User: A phenylalanine on a helix is the landmark of this site on the polymerase beta nucleotidyltransferase domain-containing protein from Chloroflexota.

The target is: MKTALHLTPAELEVYRRAALVPVKRARSEIRARRLRAWRAARKAAKILKTEFGAKRVAVFGSLIHPALFHEKSDIDLAVWGLDGRTYFKAVSVLLDIDPVISVDLVAMEDARPALRKRIADCGM

The starting nanobody is: QVQLQESGGGLVQAGGSLRLSCAASGRSISGYSVGWYRQAPGKERELVATIGSNGNTAYADSVRGRFTIARDNAKNTVYLQMNSLNPEDTAVYYCNALLRDDELPKHYDYWGQGTQVTVSS

Computed backbone of the complex, before any changes:
């Protein structure tokens, strides 16, 4: 539920005059990185499904939690249906998904129970 | 066609360092992802470290912070610097060069012959 807060023109001008440009620029850059990360994640998921035979791919970690996503955040992907050799080949291919943003690929068949629970609770 | 030759393996005491080299011939490896794998007796071959064509790297958890992969495209060579070695690092180490075709769902990969690393306690 969202509660609307009505600010007077003077109160609004105080916020604007605070001139948090460095903070707004940093937040804008983080939003831009997050959008770029989502594009790379979708491309990686397509590669995993179409080229490596993955049965399912899910995003987890900071990419699905905007408050935790920051300027050095990576893409966390969970994948089902890859054997060990295929998984390693996929890791190597995904290194080039983006010049700056890295992919951390977790094979769910080998994931520890705590990580599996975290992905199930929060993955998309 | 790419041919890969590993070198730099040998016997080293625990805590020591080795530098493996993977020299490529036949074609430039600048467009390839190059990885180091290892296989200990009785175990399956596993990824140790890999470096993409753009220089991004990935490491197995067991070697993170101890091993460093680097590429020198001018020498057509990839290196694995191995520090703080322990007996569990004993294995045959293999180099792999991997090229993905953007147009087709086809991957080309090449393997070296392997080099033995033995870490004594």

How do they meet?

Expert: All structures and binding outcomes here are computed, and none is measured in an assay. With each chain numbered sequentially, that landmark is target Phe88, which rests against the binder's framework residues Tyr37, Glu46 and Leu47. CDR1 meets target Ser92, CDR2 reaches Leu95, Asp96 and the following loop, and CDR3 covers Ile47, Glu51, Phe52, Lys89 and Val93. Each mutant is compared with the reference, the best design so far.

User: Binder Leu98 in CDR3 lies against target Lys89. Does changing leucine 98 to tryptophan gain or lose affinity?

Expert: It is predicted to lose a great deal. No reliable complex emerges, perhaps because the indole is too bulky for the space beside the helix.

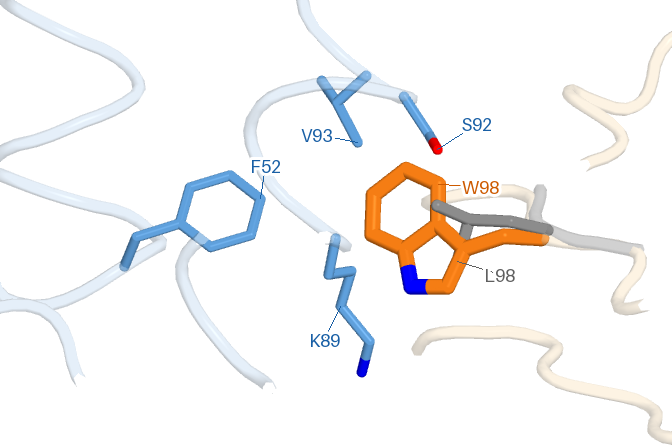
Leucine 98 to tryptophan, overlaid on the reference pose, with the old side chain gray, the new one orange, and target Phe52, Lys89, Ser92 and Val93 blue. In every panel, a dashed line is a polar contact in that particular model; a bond that most other predictions lack is treated as absent in the text.

User: Binder Ser33 touches target Ser92 and hydrogen-bonds to its backbone, while binder Asn54 bonds to Asp96 and the Asp98 backbone. Would serine 33 to isoleucine with asparagine 54 to aspartate make a stronger or weaker binder?

Expert: Much weaker, by prediction, with no trustworthy placement. Isoleucine removes a hydroxyl and aspartate brings negative charge toward acidic residues, so either could be responsible.

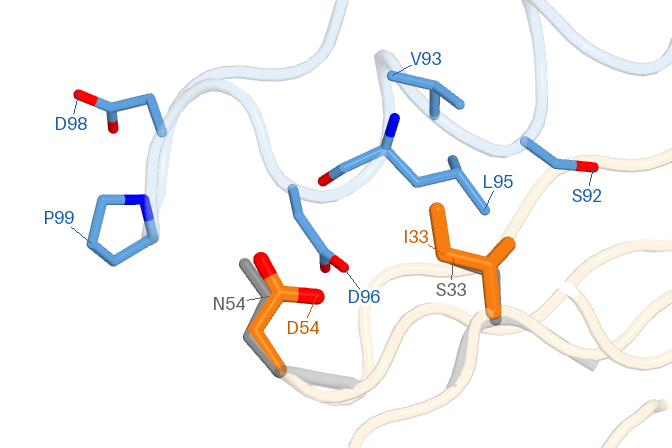
Serine 33 to isoleucine and asparagine 54 to aspartate, overlaid on the reference pose near target Ser92, Asp96 and Asp98.

User: Binder Asp109 in CDR3 only grazes target Lys89. What is expected from aspartate 109 to glutamate?

Expert: Improved binding is predicted, and this mutant becomes the reference. Glu109 still only brushes Lys89, while binder Asn54 picks up contact with target Pro99. A longer acid might approach the lysine's charge more easily, but the contacts offer no clear explanation.

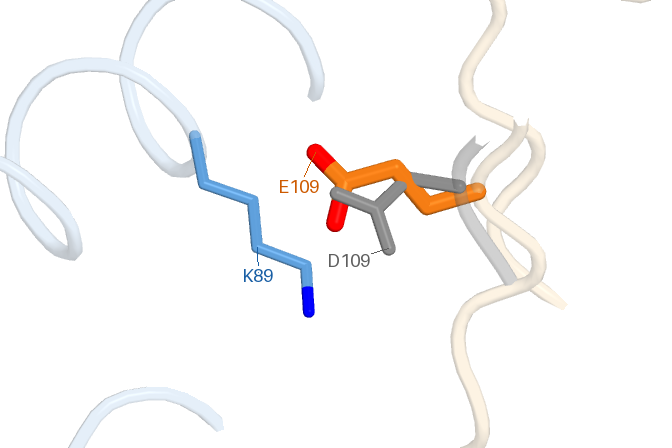
Aspartate 109 to glutamate beside target Lys89.

User: Binder His107 in CDR3 hydrogen-bonds to target Glu51 and Lys89 and leans on Phe52 and Lys89. Does histidine 107 to tryptophan gain or lose affinity?

Expert: It loses predicted affinity. Tryptophan keeps only the Phe52 contact. Binder Glu109 gains a salt bridge to Lys89, but Asn54 lets go of target Pro99. The compact imidazole, able to donate and accept hydrogen bonds, probably fits better between the target's acid and amine.

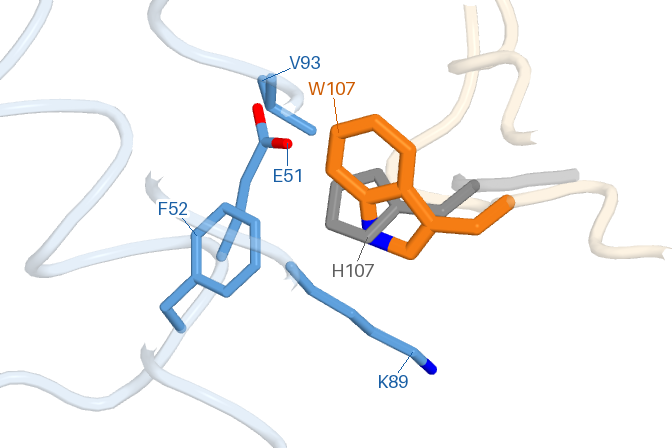
Histidine 107 to tryptophan among target Glu51, Phe52, Lys89 and Val93.

User: In CDR2, Thr50 hydrogen-bonds to target Ser92 and touches Leu95, which binder Thr57 skims. Is the binder stronger or weaker with threonine 50 to tyrosine and threonine 57 to glycine?

Expert: Far weaker in the prediction, and its position becomes uncertain. Tyrosine may crowd the helix, or glycine may loosen CDR2; their effects cannot be separated.

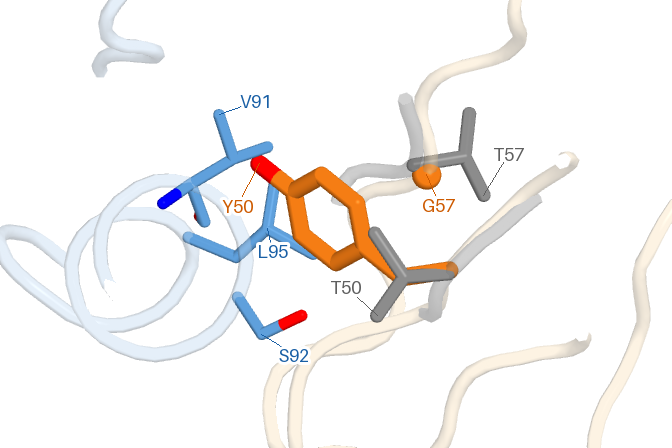
Threonine 50 to tyrosine and threonine 57 to glycine, overlaid on the reference pose near target Val91, Ser92 and Leu95.

User: Gly52 in CDR2 lightly touches target Leu95 and Asp96. What should glycine 52 to alanine do?

Expert: Greatly diminished binding is expected, with no dependable complex. The binder's backbone may pass too close to the helix to admit even a methyl group, or may need a conformation that favors glycine.

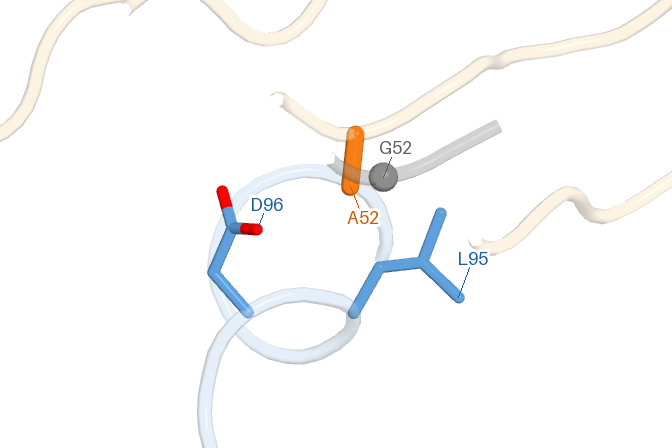
Glycine 52 to alanine beside target Leu95 and Asp96.

User: Binder Asn54 now hydrogen-bonds to the backbones of target Leu95 and Asp98, bonds to Asp96 through its own backbone, and touches Pro99. Does asparagine 54 to aspartate alone gain or lose affinity?

Expert: Computed affinity falls sharply, and no convincing arrangement remains, so this substitution is damaging even without Ile33. Aspartate's side chain cannot donate hydrogen bonds to backbone carbonyls, and target Asp96 and Asp98 probably repel it.

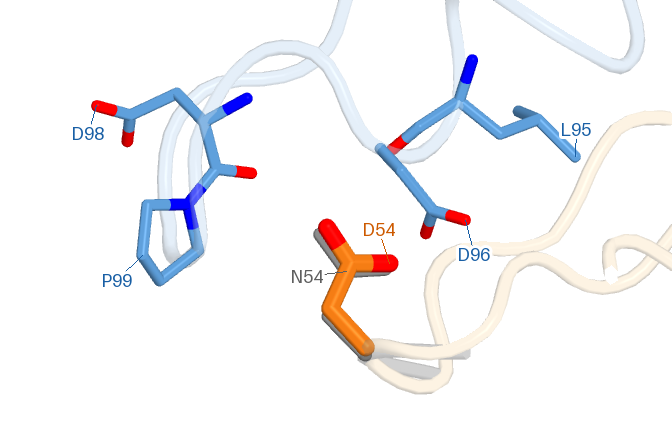
Asparagine 54 to aspartate, overlaid on the reference pose near target Leu95, Asp96, Asp98 and Pro99.

User: Arg100 in CDR3 forms a salt bridge with target Glu51 and lies along Ile47 and Val93. Would you call the arginine 100 to isoleucine mutant stronger or weaker?

Expert: Much weaker as modelled, without a settled binding mode. Isoleucine offers a nonpolar surface, but presumably lacks the reach and charge that Glu51 favors.

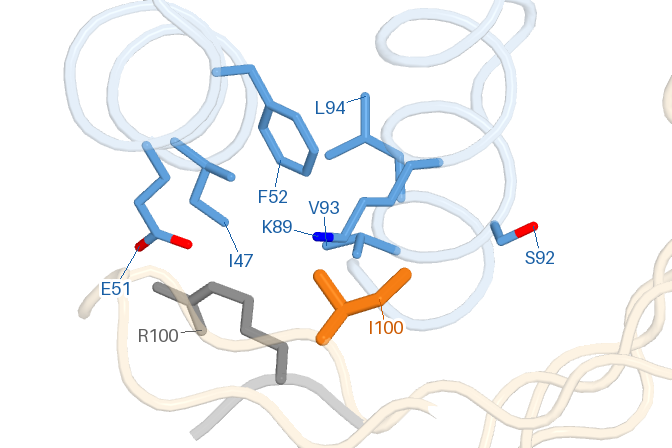
Arginine 100 to isoleucine, overlaid on the reference pose near target Ile47, Glu51 and Val93.

User: What about arginine 100 to histidine with glutamate 109 to leucine, replacing both the partner of target Glu51 and the acid near target Lys89?

Expert: Predicted binding is greatly diminished, and the docking is unreliable. Histidine is short and mostly neutral, so it probably cannot replace the salt bridge, though the leucine may also contribute.

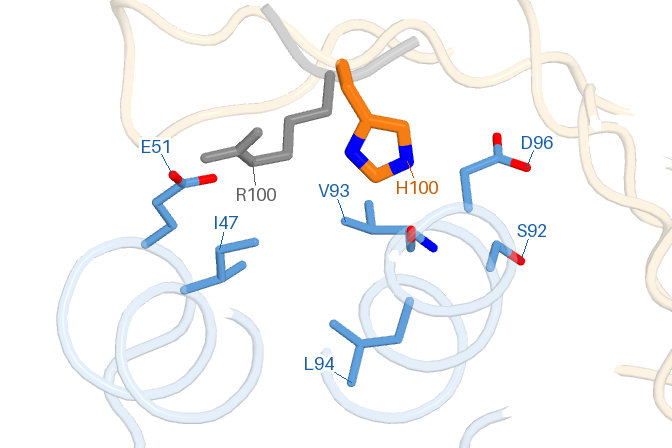
Arginine 100 to histidine, overlaid on the reference pose near target Ile47, Glu51 and Val93.

User: In the reference, Ser33 of CDR1 hydrogen-bonds to target Asp96 as well as the Ser92 backbone. Does serine 33 to lysine gain or lose affinity?

Expert: It is predicted to lose heavily, leaving no credible complex. Although lysine complements the charge of Asp96, this position seems to have room only for a small side chain.

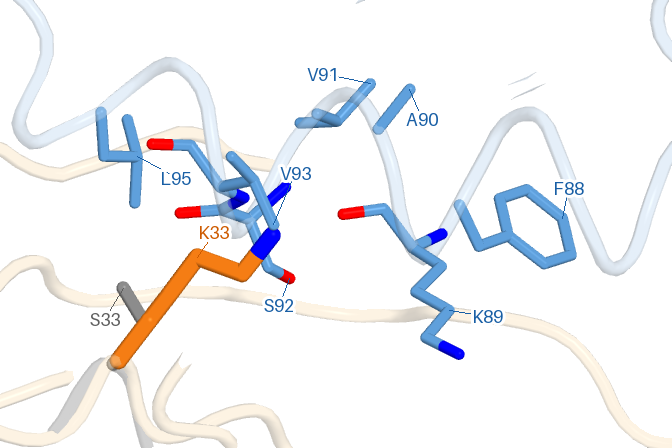
Serine 33 to lysine, overlaid on the reference pose near target Phe88, Lys89, Ser92 and Leu95.

User: Binder Gly52 just reaches target Leu95 and Asp96. Is binding stronger or weaker after glycine 52 to lysine?

Expert: Far weaker, the prediction says, with no well-defined placement. As with alanine, crowding or backbone strain could explain it, and the nearby acid apparently does not compensate.

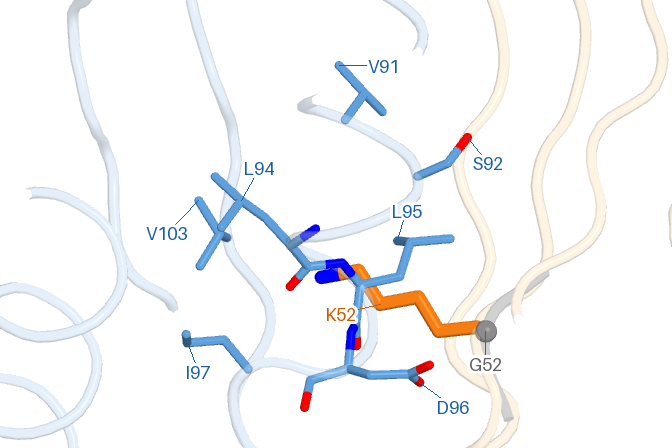
Glycine 52 to lysine, overlaid on the reference pose near target Ser92, Leu95 and Asp96.

User: Binder Leu98 now touches target Lys89 and Val93. What is expected from leucine 98 to aspartate together with glycine 52 to leucine, beside target Leu95?

Expert: Severely diminished binding is expected, and the interface is unresolved. That fits the other replacements of Gly52, so the aspartate's share is unknown, although burying a charge against Val93 could be costly.

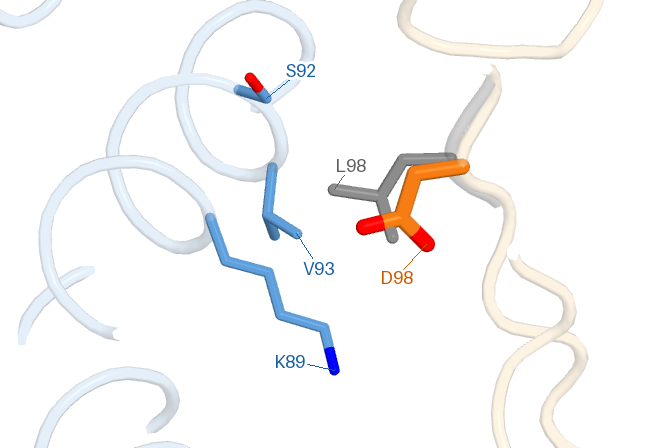
Leucine 98 to aspartate, overlaid on the reference pose near target Lys89, Ser92 and Val93.

User: Does arginine 100 to proline, replacing the side chain that spans target Ile47, Glu51 and Val93, gain or lose affinity?

Expert: It loses much of its predicted affinity and cannot be placed with confidence. Like isoleucine and histidine, proline lacks the long, positive side chain that seems to matter here, and it may also distort CDR3.

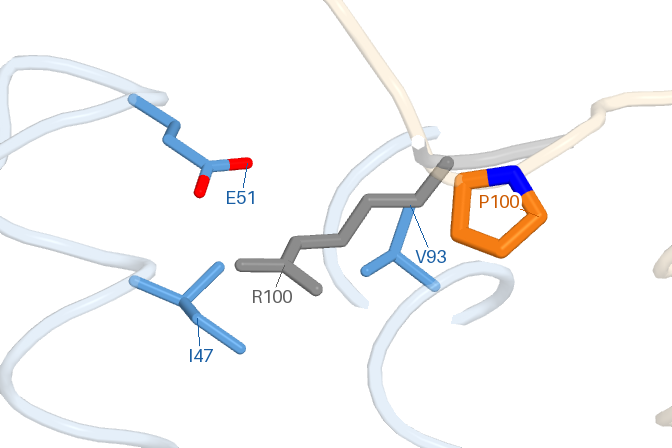
Arginine 100 to proline, overlaid on the reference pose near target Ile47, Glu51 and Val93.

User: Leu104 in CDR3 makes no lasting contact with the target. Would leucine 104 to threonine give a stronger or weaker binder?

Expert: Stronger, by prediction, so Thr104 joins Glu109 in the reference. Threonine makes no consistent contact either, leaving the gain unexplained by the interface. A smaller, polar residue might suit the loop itself.

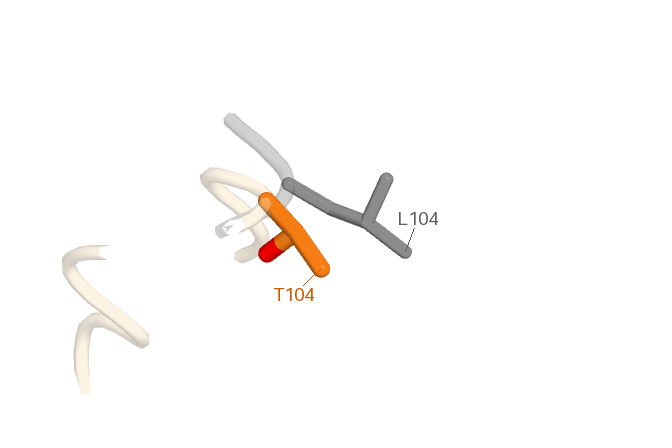
Leucine 104 to threonine, with no target residue near enough to draw.

User: Binder Thr57 skims target Leu95, and His107 still engages Glu51, Phe52 and Lys89. What is the outlook for threonine 57 to isoleucine with histidine 107 to tryptophan?

Expert: Computed binding is greatly diminished. Ile57 hardly touches Leu95, though binder Asn56 now rests against it. Trp107 hydrogen-bonds to Glu51 and contacts Phe52, Lys89 and Val93, but again lacks the hydrogen bond to Lys89. That loss may matter, although the larger drop cannot be assigned to either substitution.

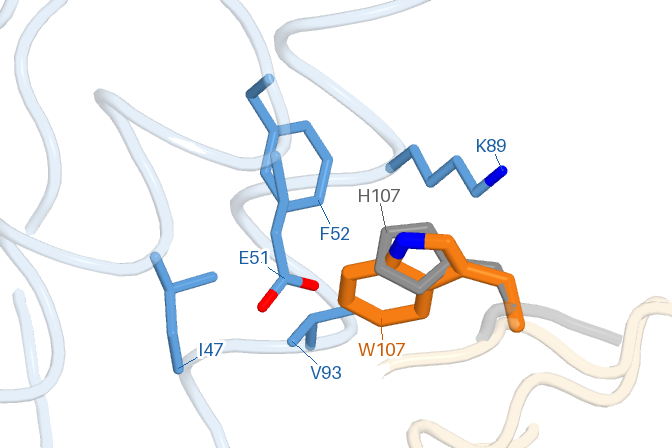
Histidine 107 to tryptophan among target Ile47, Glu51, Phe52, Lys89 and Val93.

User: Binder Asn54 bonds to target Leu95, Asp96 and Asp98 and touches Pro99, while its CDR2 neighbor Asn56 bonds to the Leu95 backbone. Do asparagine 54 to threonine and asparagine 56 to histidine together gain or lose affinity?

Expert: They gain predicted affinity, and both enter the reference. Thr54 keeps only the Pro99 contact. His56 lies against target Leu95, Pro99, Val100 and Ser102 and hydrogen-bonds to the backbones of Asp98 and Pro99. Broader coverage of this loop plausibly outweighs the lost bonds, but neither substitution appears alone.

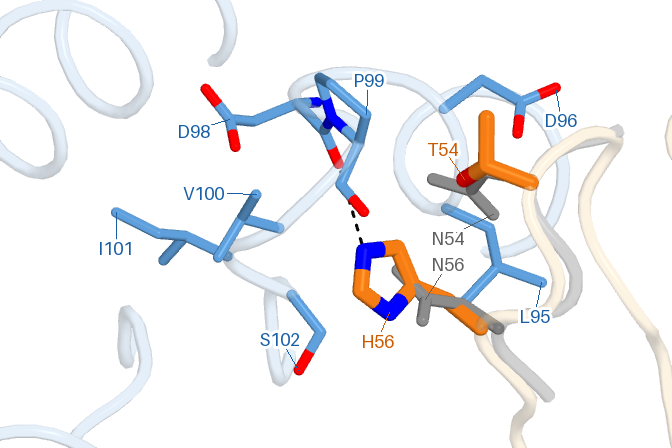
Asparagine 54 to threonine and asparagine 56 to histidine beside target Leu95, Asp98, Pro99, Val100 and Ser102.

User: Binder His107 bridges target Glu51 and Lys89 while touching Phe52. Is the binder stronger or weaker with histidine 107 to arginine?

Expert: Much weaker as modelled. Arginine forms a salt bridge with Glu51 and touches Val93, and binder Glu109 pairs with Lys89, but position 107 loses both Phe52 and Lys89. The added salt bridges apparently cannot replace the ring's fit.

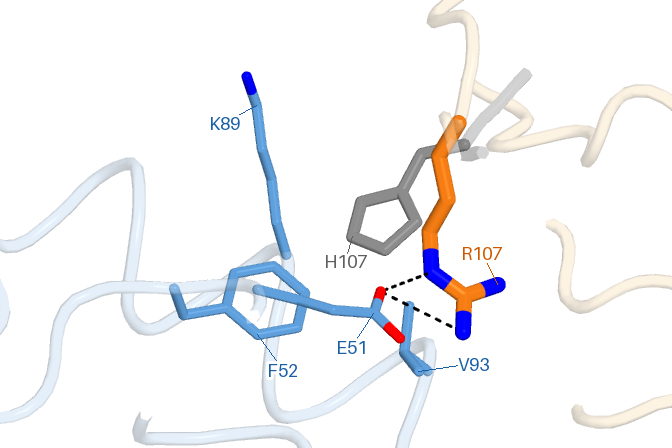
Histidine 107 to arginine among target Glu51, Phe52, Lys89 and Val93.

User: Which design is best overall?

Expert: It combines asparagine 54 to threonine, asparagine 56 to histidine, leucine 104 to threonine and aspartate 109 to glutamate. Its predicted binding is far better than the starting design's, and its interface is modelled with confidence.

Its sequence is: QVQLQESGGGLVQAGGSLRLSCAASGRSISGYSVGWYRQAPGKERELVATIGSTGHTAYADSVRGRFTIARDNAKNTVYLQMNSLNPEDTAVYYCNALLRDDETPKHYEYWGQGTQVTVSS

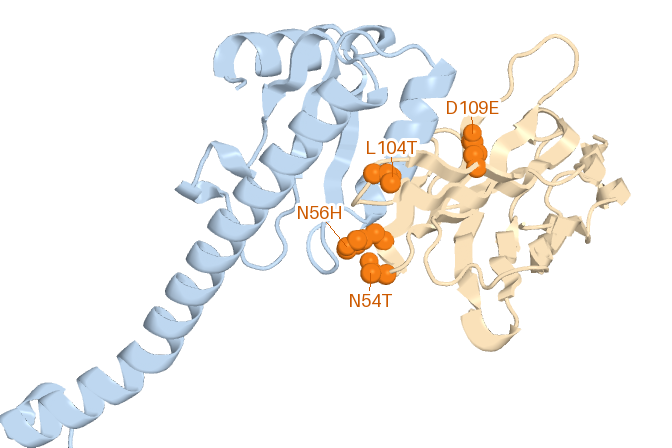
The whole final complex, with the target pale blue, the binder pale orange and the substituted side chains as orange spheres.

User: What does this target want from a binder?

Expert: The predictions favor a long, positive Arg100 reaching target Glu51, a compact His107 bonding to Glu51 and Lys89 beside Phe52, and a medium-sized, nonpolar Leu98 against Lys89 and Val93. In the best design, binder Asp102 also pairs with target Lys43, and framework Tyr37, Glu46 and Leu47 cover Phe88, though no mutant probes these contacts.

Along target Ser92 to Asp96, they favor small binder residues: Gly52, with hydroxyls at 33, 50 and the unvaried 53. The target's Pro99 loop suits the pairing of Thr54 and His56, while Thr104 and Glu109 help from the periphery for unclear reasons.

They disfavor any side chain at binder position 52, bulk at 33, 98 and possibly 50, negative charge at 54, loss of Arg100, and larger replacements for His107.